A two-helix minibinder for ATP synthase subunit delta

The target, ATP synthase subunit delta (possibly one domain of it): MSSAGDLYGQSLYDLAAEENLTDEILGEMEAVKEIFKENPDYVTLLSEPSVPKKERLQLVDEAFNGSLQPYLMNFIKILIEKGLLREFSACQKRFRRSYNEANGIADALVTTAVALDDAQLSQLKEKLEKLSGKKILLKQKTDPGVLGGVRVDLEGQLFDGTVKGRLSELRRRVDETVI

The starting binder: MKKSKKEIKKENKKELIKAVNKGLAIVLLKHSKRLKKYFKKSGKSKKLLKLLARLFKKAVEKLEKE

Modelled complex:
């Protein structure tokens, strides 16, 4: 997808892994991603050549005010210097992918009409772990349009569980990853 | 009253976002004259001044909420 996102995201991951900072930096990257999503005009400002690089770096440094792990703060400044700040989301995506691969983790998003309770979530998590062979980080969201069913996005593969056969499809795809 | 590790991480993320959003607003307003100067020099000055107007409006709104 994004070659800059892959390059810079993987480079930050490699540094974080060497320094045992992957958990901290992953969490901070998620916060920064949300901040930039909420403030697209600020991203445009930091990407504007009419503002000298030095000034843009000062603006971003002052706004974060020492709140980020220094490697991540410097990473953002490097992206600004290279004109690649808009690639931050792609960098976070690559970082997360490398994190998950190293830790045997898969991200899953479950969407239901009514929120599942803790027991139901635990049962779904356990089933997905058995199917995938990985640790599952499960997030839940509700959508009234998913009447009488469940939708699961497992690492970008979408499974619509509103029909019995969709669960069989999930199992089949997991089985296909075996040697 | 003890919070789980997951709840603490979520609250720390919310606090970080809140602090940085406030910092963004403060920094934009603090440097407003210099930003206007840089954008007046640009061949795209109408578009860039509209960008600044949106940024300043949002910054004032964020600080008034606080």
């Amino acid at each position: 997808m994004s070659s800059a996102g892959d390059l810079y995201g993987q480079s930050l991951y490699d540094l974080a892994a060497e320094e045992n900072l992957t958990d901290e930096i992953l969490g901070e990257m998620e916060a920064v991603k949300e901040i930039f999503k909420e403030n697209p005009d600020y991203v445009t400002l930091l990407s504007e050549p009419s503002v000298p690089k030095k000034e843009r770096l000062q603006l971003v440094d002052e706004a974060f005010n020492g709140s980020l792990q220094p490697y991540l703060m410097n990473f953002i400044k490097i992206l600004i210097e290279k004109g690649l700040l808009r690639e931050f989301s792609a960098c976070q995506k690559r970082f997360r992918r490398s994190y998950n691969e190293a830790n045997g983790i898969a991200d899953a998003l479950v969407t239901t009409a009514v929120a599942l309770d803790d027991a139901q979530l635990s049962q779904l998590k356990e089933k997905l772990e058995k199917l995938s062979g990985k640790k599952i980080l499960l997030k839940q969201k509700t959508d009234p349009g998913v009447l009488g069913g469940v939708r699961v996005d497992l690492e970008g593969q979408l499974f619509d569980g509103t029909v019995k056969g969709r669960l069989s499809e999930l199992r089949r795809r997991v089985d296909e990853t075996v040697i | 009253m003890k919070k789980s590790k997951k709840e603490i991480k979520k609250e720390n993320k919310k606090e970080l976002i809140k602090a940085v959003n406030k910092g963004l607003a403060i920094v934009l307003l603090k440097h407003s004259k210099r930003l206007k100067k840089y954008f007046k020099k640009s061949g795209k000055s109408k578009k860039l001044l509209k960008l600044l107007a949106r940024l300043f409006k949002k910054a004032v709104e964020k600080l008034e909420k606080e």

The site is mostly helical. It offers nonpolar side chains such as Ile35, Tyr42, Leu45, Leu59 and Phe64, acids such as Asp41, Glu55 and Glu62, and a loop carrying Ser50, Val51 and Pro52. Nothing here has been tested at the bench; every structure and every effect on binding is computed. Each round makes substitutions in the binder and compares the variant with the running best, initially the starting design.

Round 1. L24I alters a first-helix leucine that rests against target Asn39, Tyr42 and Ala63. Here is the call: predicted binding is up. Ile24 keeps Asn39 and Tyr42 but leaves Ala63, while binder Leu16 and Tyr38 lose target Ser67 and Val51, respectively. Branching nearer the backbone may fit better, though the contacts do not explain the gain. This variant becomes the running best.

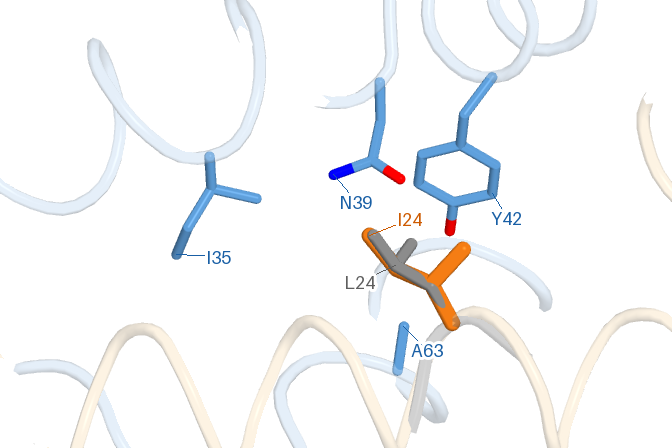
L24I beside target Ile35, Asn39, Tyr42 and Ala63, with the old side chain gray, the new one orange and target residues blue. These views use one predicted model apiece and draw its polar contacts as dashes; a bond that most other predictions lack is treated as absent in the text.

Round 2. I8R replaces an isoleucine that has no lasting contact with the target. What happens to modelled binding is that it stays put. Arg8 finds no partner either, so the position probably lies outside the interface. The running best stands.

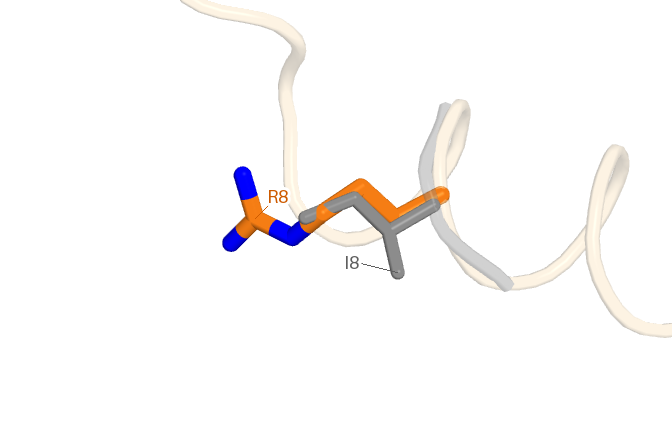
I8R, with no target residue near enough to draw.

Round 3. R34K swaps the arginine that forms a salt bridge with target Glu55. For the complex, this is predicted to be an affinity-neutral change. Lys34 keeps the bridge and lies against Glu55, although binder Tyr38 loses its hydrogen bond to that acid. Either positive side chain seems to serve, and Arg34 stays.

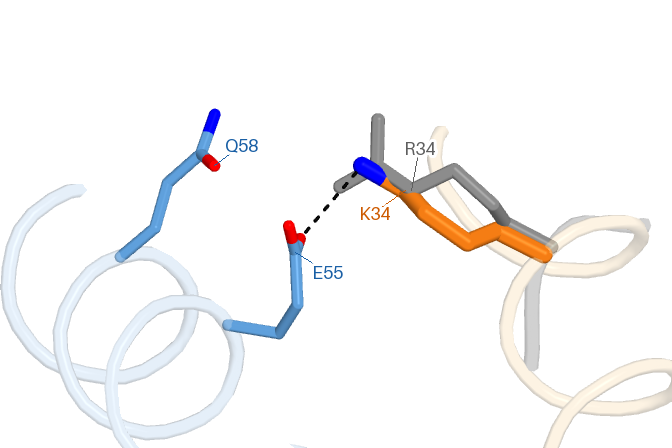
R34K near target Glu55 and Gln58.

Round 4. L28Q, Y38R and L55Y come together. Leu28 touches target Tyr42, Tyr38 meets target Pro52 and Glu55, and Leu55 covers target Asp41, Tyr42 and Leu45. The call is that predicted binding is sharply down. The variant cannot be placed reliably, so there are no new contacts to read. Disturbing both leucines around Tyr42 is a plausible cause, but no substitution is isolated and none is kept.

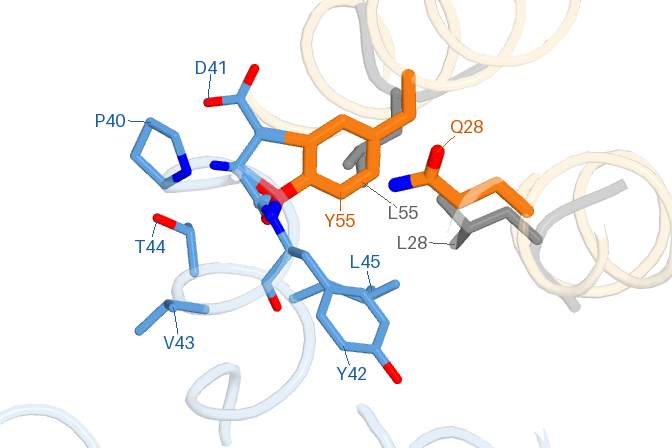
L55Y and L28Q by the target stretch from Pro40 to Leu45.

Round 5. L16F, I17T and N21M alter the first helix. Leu16 touches target Ala31 and Leu68, Ile17 touches target Ala31, Glu34 and Ile35, and Asn21 hydrogen-bonds to target Glu38 and Asn39. Modelled binding goes down. Phe16 adds Ser67, but Thr17 holds only Ile35, and Met21 leans on Ile35 and Glu38 without the hydrogen bonds. Binder Ile24 also leaves target Asn39. Lost packing and polar pairing may both contribute, and the trio is dropped.

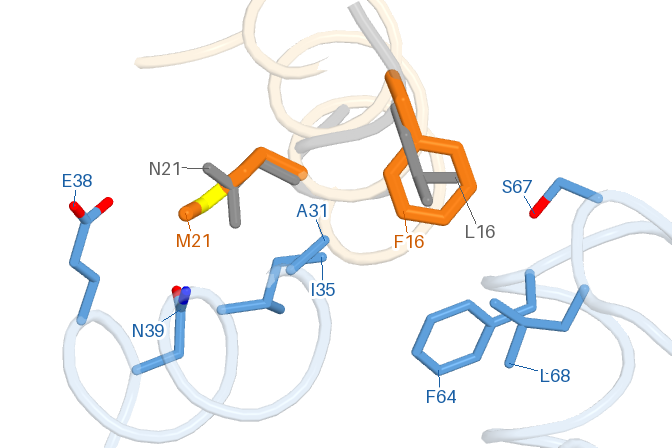
L16F and N21M among target Ala31, Ile35, Glu38, Asn39, Ser67 and Leu68.

Round 6. V27R replaces a valine nestled against target Leu59, Glu62 and Ala63. The variant is expected to be affinity-neutral. Arg27 touches only Glu62, without a salt bridge, and binder Lys30 loses its own bridge to that acid. Binder Ile24 leaves target Asn39, while binder Tyr38 regains target Val51. This patch appears forgiving, and Val27 stays.

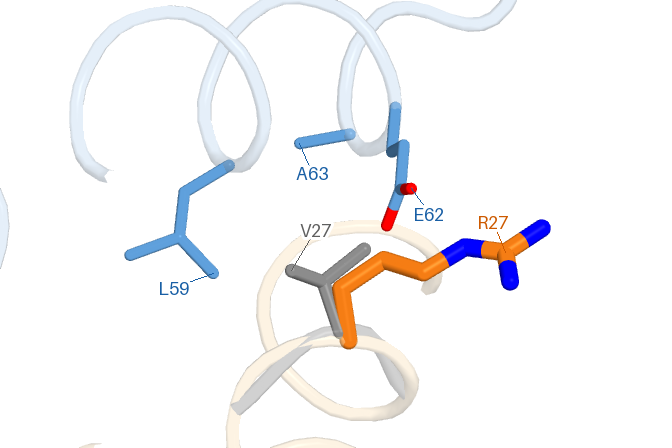
V27R facing target Leu59, Glu62 and Ala63.

Round 7. L16F, V27L and L55A change Leu16 (on target Ala31 and Leu68), Val27 (on target Leu59, Glu62 and Ala63) and Leu55 (on target Asp41, Tyr42 and Leu45). Here the call is that computed binding is down. Phe16 and Leu27 keep the old partners, but Ala55 reaches only Asp41. Binder Leu28, Lys30 and Phe39 also lose target Tyr42, Glu62 and Ser50, respectively. Uncovering Tyr42 and Leu45 is a likely, unproven cause. Nothing carries forward.

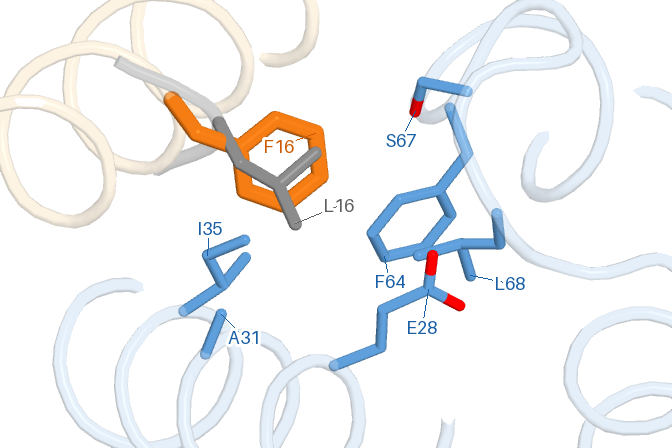
L16F amid target Ala31, Ile35, Phe64, Ser67 and Leu68.

Round 8. L51S, R54H and K58Q sit on the second helix. Leu51 lies on target Asp41 and Thr44, Arg54 forms a salt bridge with that Asp41, and Lys58 hydrogen-bonds to target Asn39 and the Glu38 backbone. What happens to predicted binding is that it falls. Ser51 and His54 merely graze Asp41, Gln58 has no stable partner, and binder Leu28 and Phe39 again lose target Tyr42 and Ser50. The shorter side chains probably lack the reach, and the bridge's positive charge is largely gone. The running best stands.

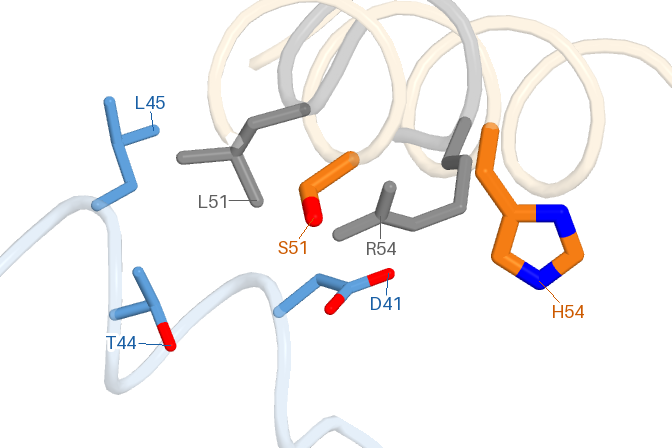
L51S and R54H near target Asp41, Thr44 and Leu45.

Round 9. Y38H replaces the tyrosine that lies on target Pro52 and Glu55 and hydrogen-bonds to the latter. In the modelled complex, the change is affinity-neutral. His38 leaves Glu55, settles against target Ser50, Val51 and Pro52, and hydrogen-bonds to the Ser50 backbone, while binder Phe39 loses Ser50. One set of contacts seems to offset another. Tyr38 stays.

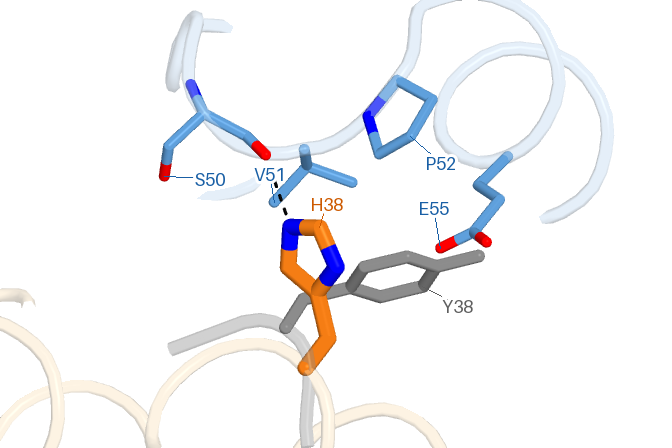
Y38H beside target Ser50, Val51, Pro52 and Glu55.

Round 10. L16Q, R34F and L55K replace Leu16 (on target Ala31 and Leu68), Arg34 (paired with target Glu55) and Leu55 (on target Asp41, Tyr42 and Leu45). The call for this trio is that predicted binding is far down. No trustworthy arrangement of the complex emerges. Putting polar groups on two largely nonpolar patches while removing a salt bridge could explain it, but the effects cannot be separated. All three are discarded.

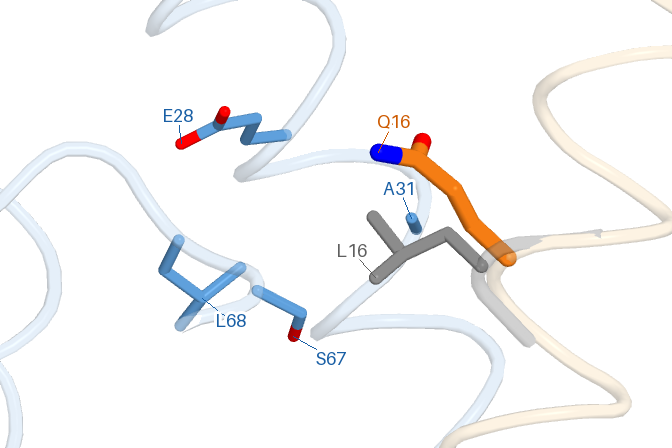
L16Q near target Glu28, Ala31, Ser67 and Leu68.

Round 11. L55H alone replaces the leucine spanning target Asp41, Tyr42 and Leu45. Computed binding goes down. His55 loses all three partners and touches target Asn39 instead. This isolates the position, and suggests that a medium-sized aliphatic side chain suits the patch, which fits the earlier losses in combinations carrying tyrosine, alanine or lysine here. Leu55 stays.

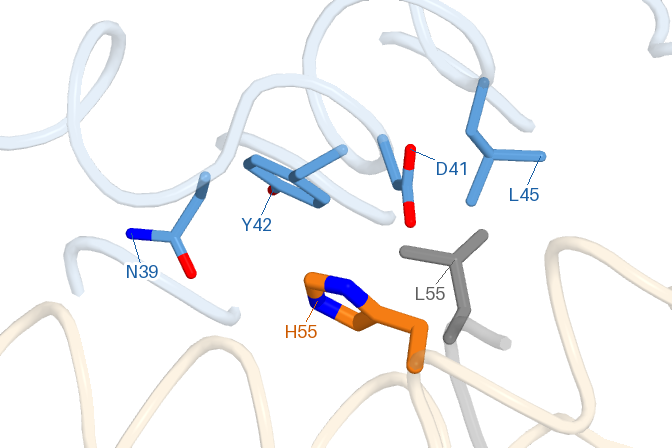
L55H among target Asn39, Asp41, Tyr42 and Leu45.

Round 12. Y38F removes the hydroxyl from the tyrosine that touches target Pro52 and hydrogen-bonds to target Glu55. The prediction is an affinity-neutral change. Phe38 lies against target Val51, Pro52 and Glu55 with no hydrogen bond. Taken with Y38H, this suggests that a ring against the loop matters more than the hydroxyl. The running best is unchanged.

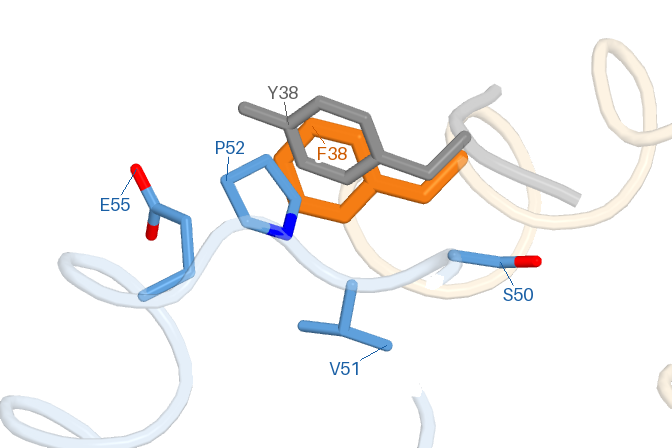
Y38F against target Ser50, Val51, Pro52 and Glu55.

Round 13. K10E, V20T and H31N are made together. Lys10 has no regular target partner, Val20 sits on target Ile35 and Phe64, and His31 touches target Leu59 and hydrogen-bonds to target Glu62. Here is the call: predicted binding is up. Glu10 remains unpaired, Thr20 keeps valine's shape and partners, and Asn31 keeps only Leu59. Binder Tyr38 regains target Val51, while binder Lys30 loses its bridge to Glu62. These contacts do not account for the gain, and no single substitution can be credited. All three join L24I in the running best.

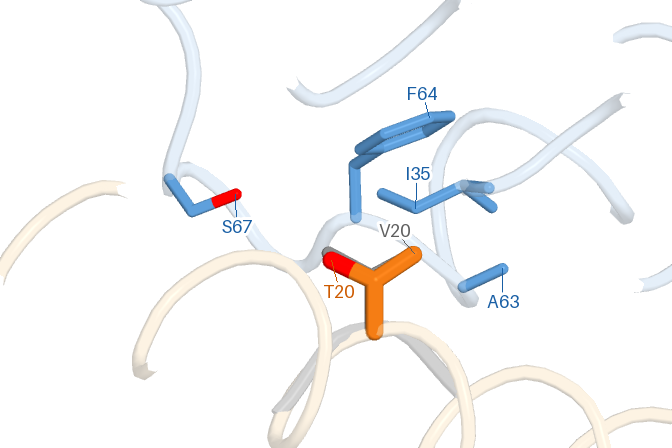
V20T near target Ile35, Ala63, Phe64 and Ser67.

Round 14. K13G, F39I and R54F replace Lys13 (on target Glu30 and Ala31), Phe39 (on target Leu45, Glu48, Ser50 and Val51) and Arg54 (paired with target Asp41). What happens to modelled binding is that it drops steeply. Gly13 and Phe54 only brush Ala31 and Asp41, and Ile39 holds no consistent contact. Binder Leu52 picks up target Leu45, but binder Leu55 leaves target Tyr42 and binder Lys58 loses its hydrogen bonds. Several anchors seem to loosen at once, and the set is dropped.

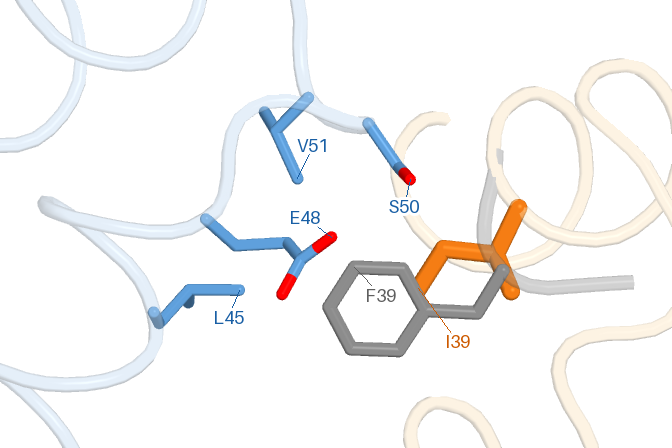
F39I by target Leu45, Glu48, Ser50 and Val51.

Round 15. N21E, L35V and Y38F change Asn21 (hydrogen-bonded to target Glu38 and Asn39), Leu35 (on target Leu45 and Val51) and Tyr38 (on target Val51, Pro52 and Glu55). The variant is predicted to be strongly affinity-reducing. Glu21 bonds only to Asn39, Val35 scarcely reaches target Leu45 and Leu59, and Phe38 keeps its partners. Binder Arg54 adds packing on target Asp41, but binder Ile24 loses Asn39 and binder Phe39 loses target Glu48 and Ser50. Since Y38F alone was neutral on the previous running best, suspicion falls on an acid placed beside target Glu38 and a gap left by valine. None is kept.

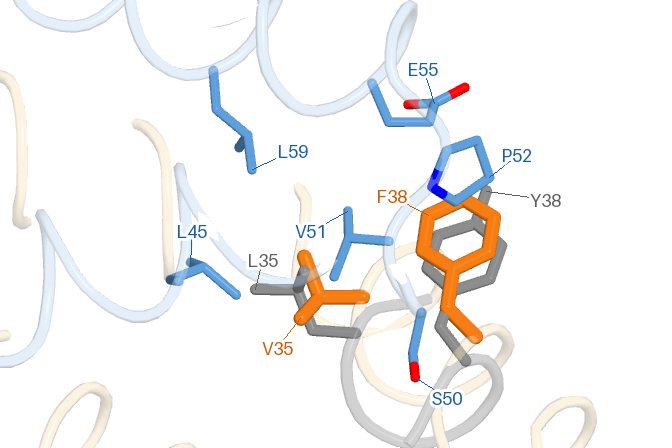
Y38F and L35V near target Leu45, Val51, Pro52, Glu55 and Leu59.

Round 16. L16R, I26K and L48N replace Leu16 (on target Ala31 and Leu68), Ile26 (without a lasting target contact) and Leu48 (on target Glu48). The call is that expected binding is down. Arg16 trades its packing for a hydrogen bond to the target Ser67 backbone, Lys26 has no partner, and Asn48 only skims target Glu48 and Ser50. Binder Val27 also leaves target Ala63. The new bond probably cannot repay the lost packing, and the running best stands.

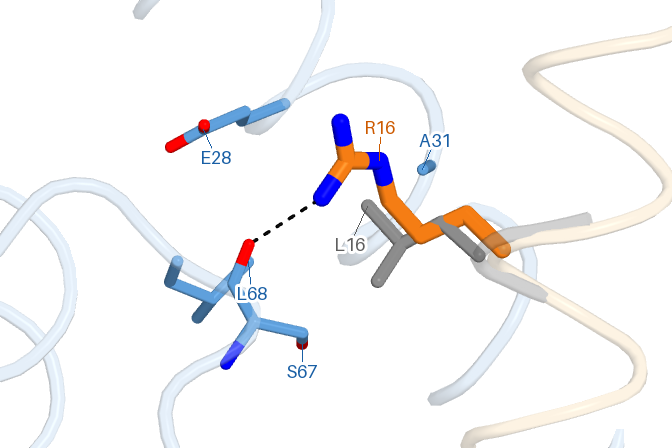
L16R beside target Glu28, Ala31, Ser67 and Leu68.

The best design overall comes from round 13 and carries K10E, V20T, L24I and H31N. It is predicted to bind better than the starting design, with a confidently modelled interface.

The final binder: MKKSKKEIKEENKKELIKATNKGIAIVLLKNSKRLKKYFKKSGKSKKLLKLLARLFKKAVEKLEKE

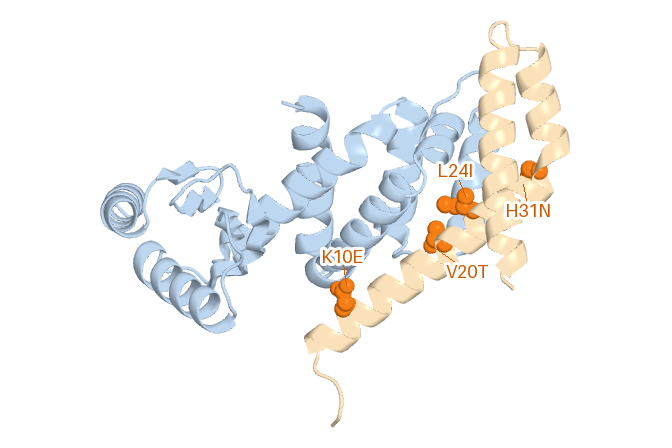
The final complex, with the target pale blue, the binder pale orange and side chains that differ from the start as orange spheres.

The predictions favor a binder that covers target Tyr42 and Leu45 with nonpolar side chains. The clearest single-position evidence is for binder Ile24 over leucine and Leu55 over histidine. Binder Leu28, Leu35 and Phe39 complete that cover, the latter two also reaching target Val51, while binder Leu16 and Ile17 coat the patch around target Ala31. Among polar contacts, the predictions favor keeping binder Asn21 and Lys58 by target Glu38 and Asn39, and binder Arg54 at target Asp41. Support for all of these beyond positions 24 and 55 comes from grouped substitutions and is less certain.

There is predicted latitude elsewhere. Binder position 34 accepts arginine or lysine opposite target Glu55, position 38 accepts tyrosine, phenylalanine or histidine, and position 27 tolerates arginine. Thr20 and Asn31 work in combination with Glu10, and polar bonds to target Glu62 appear dispensable. The predictions argue against shrinking the nonpolar anchors or making them polar, placing an acid beside target Glu38, and stripping away the second helix's contacts around target Asp41.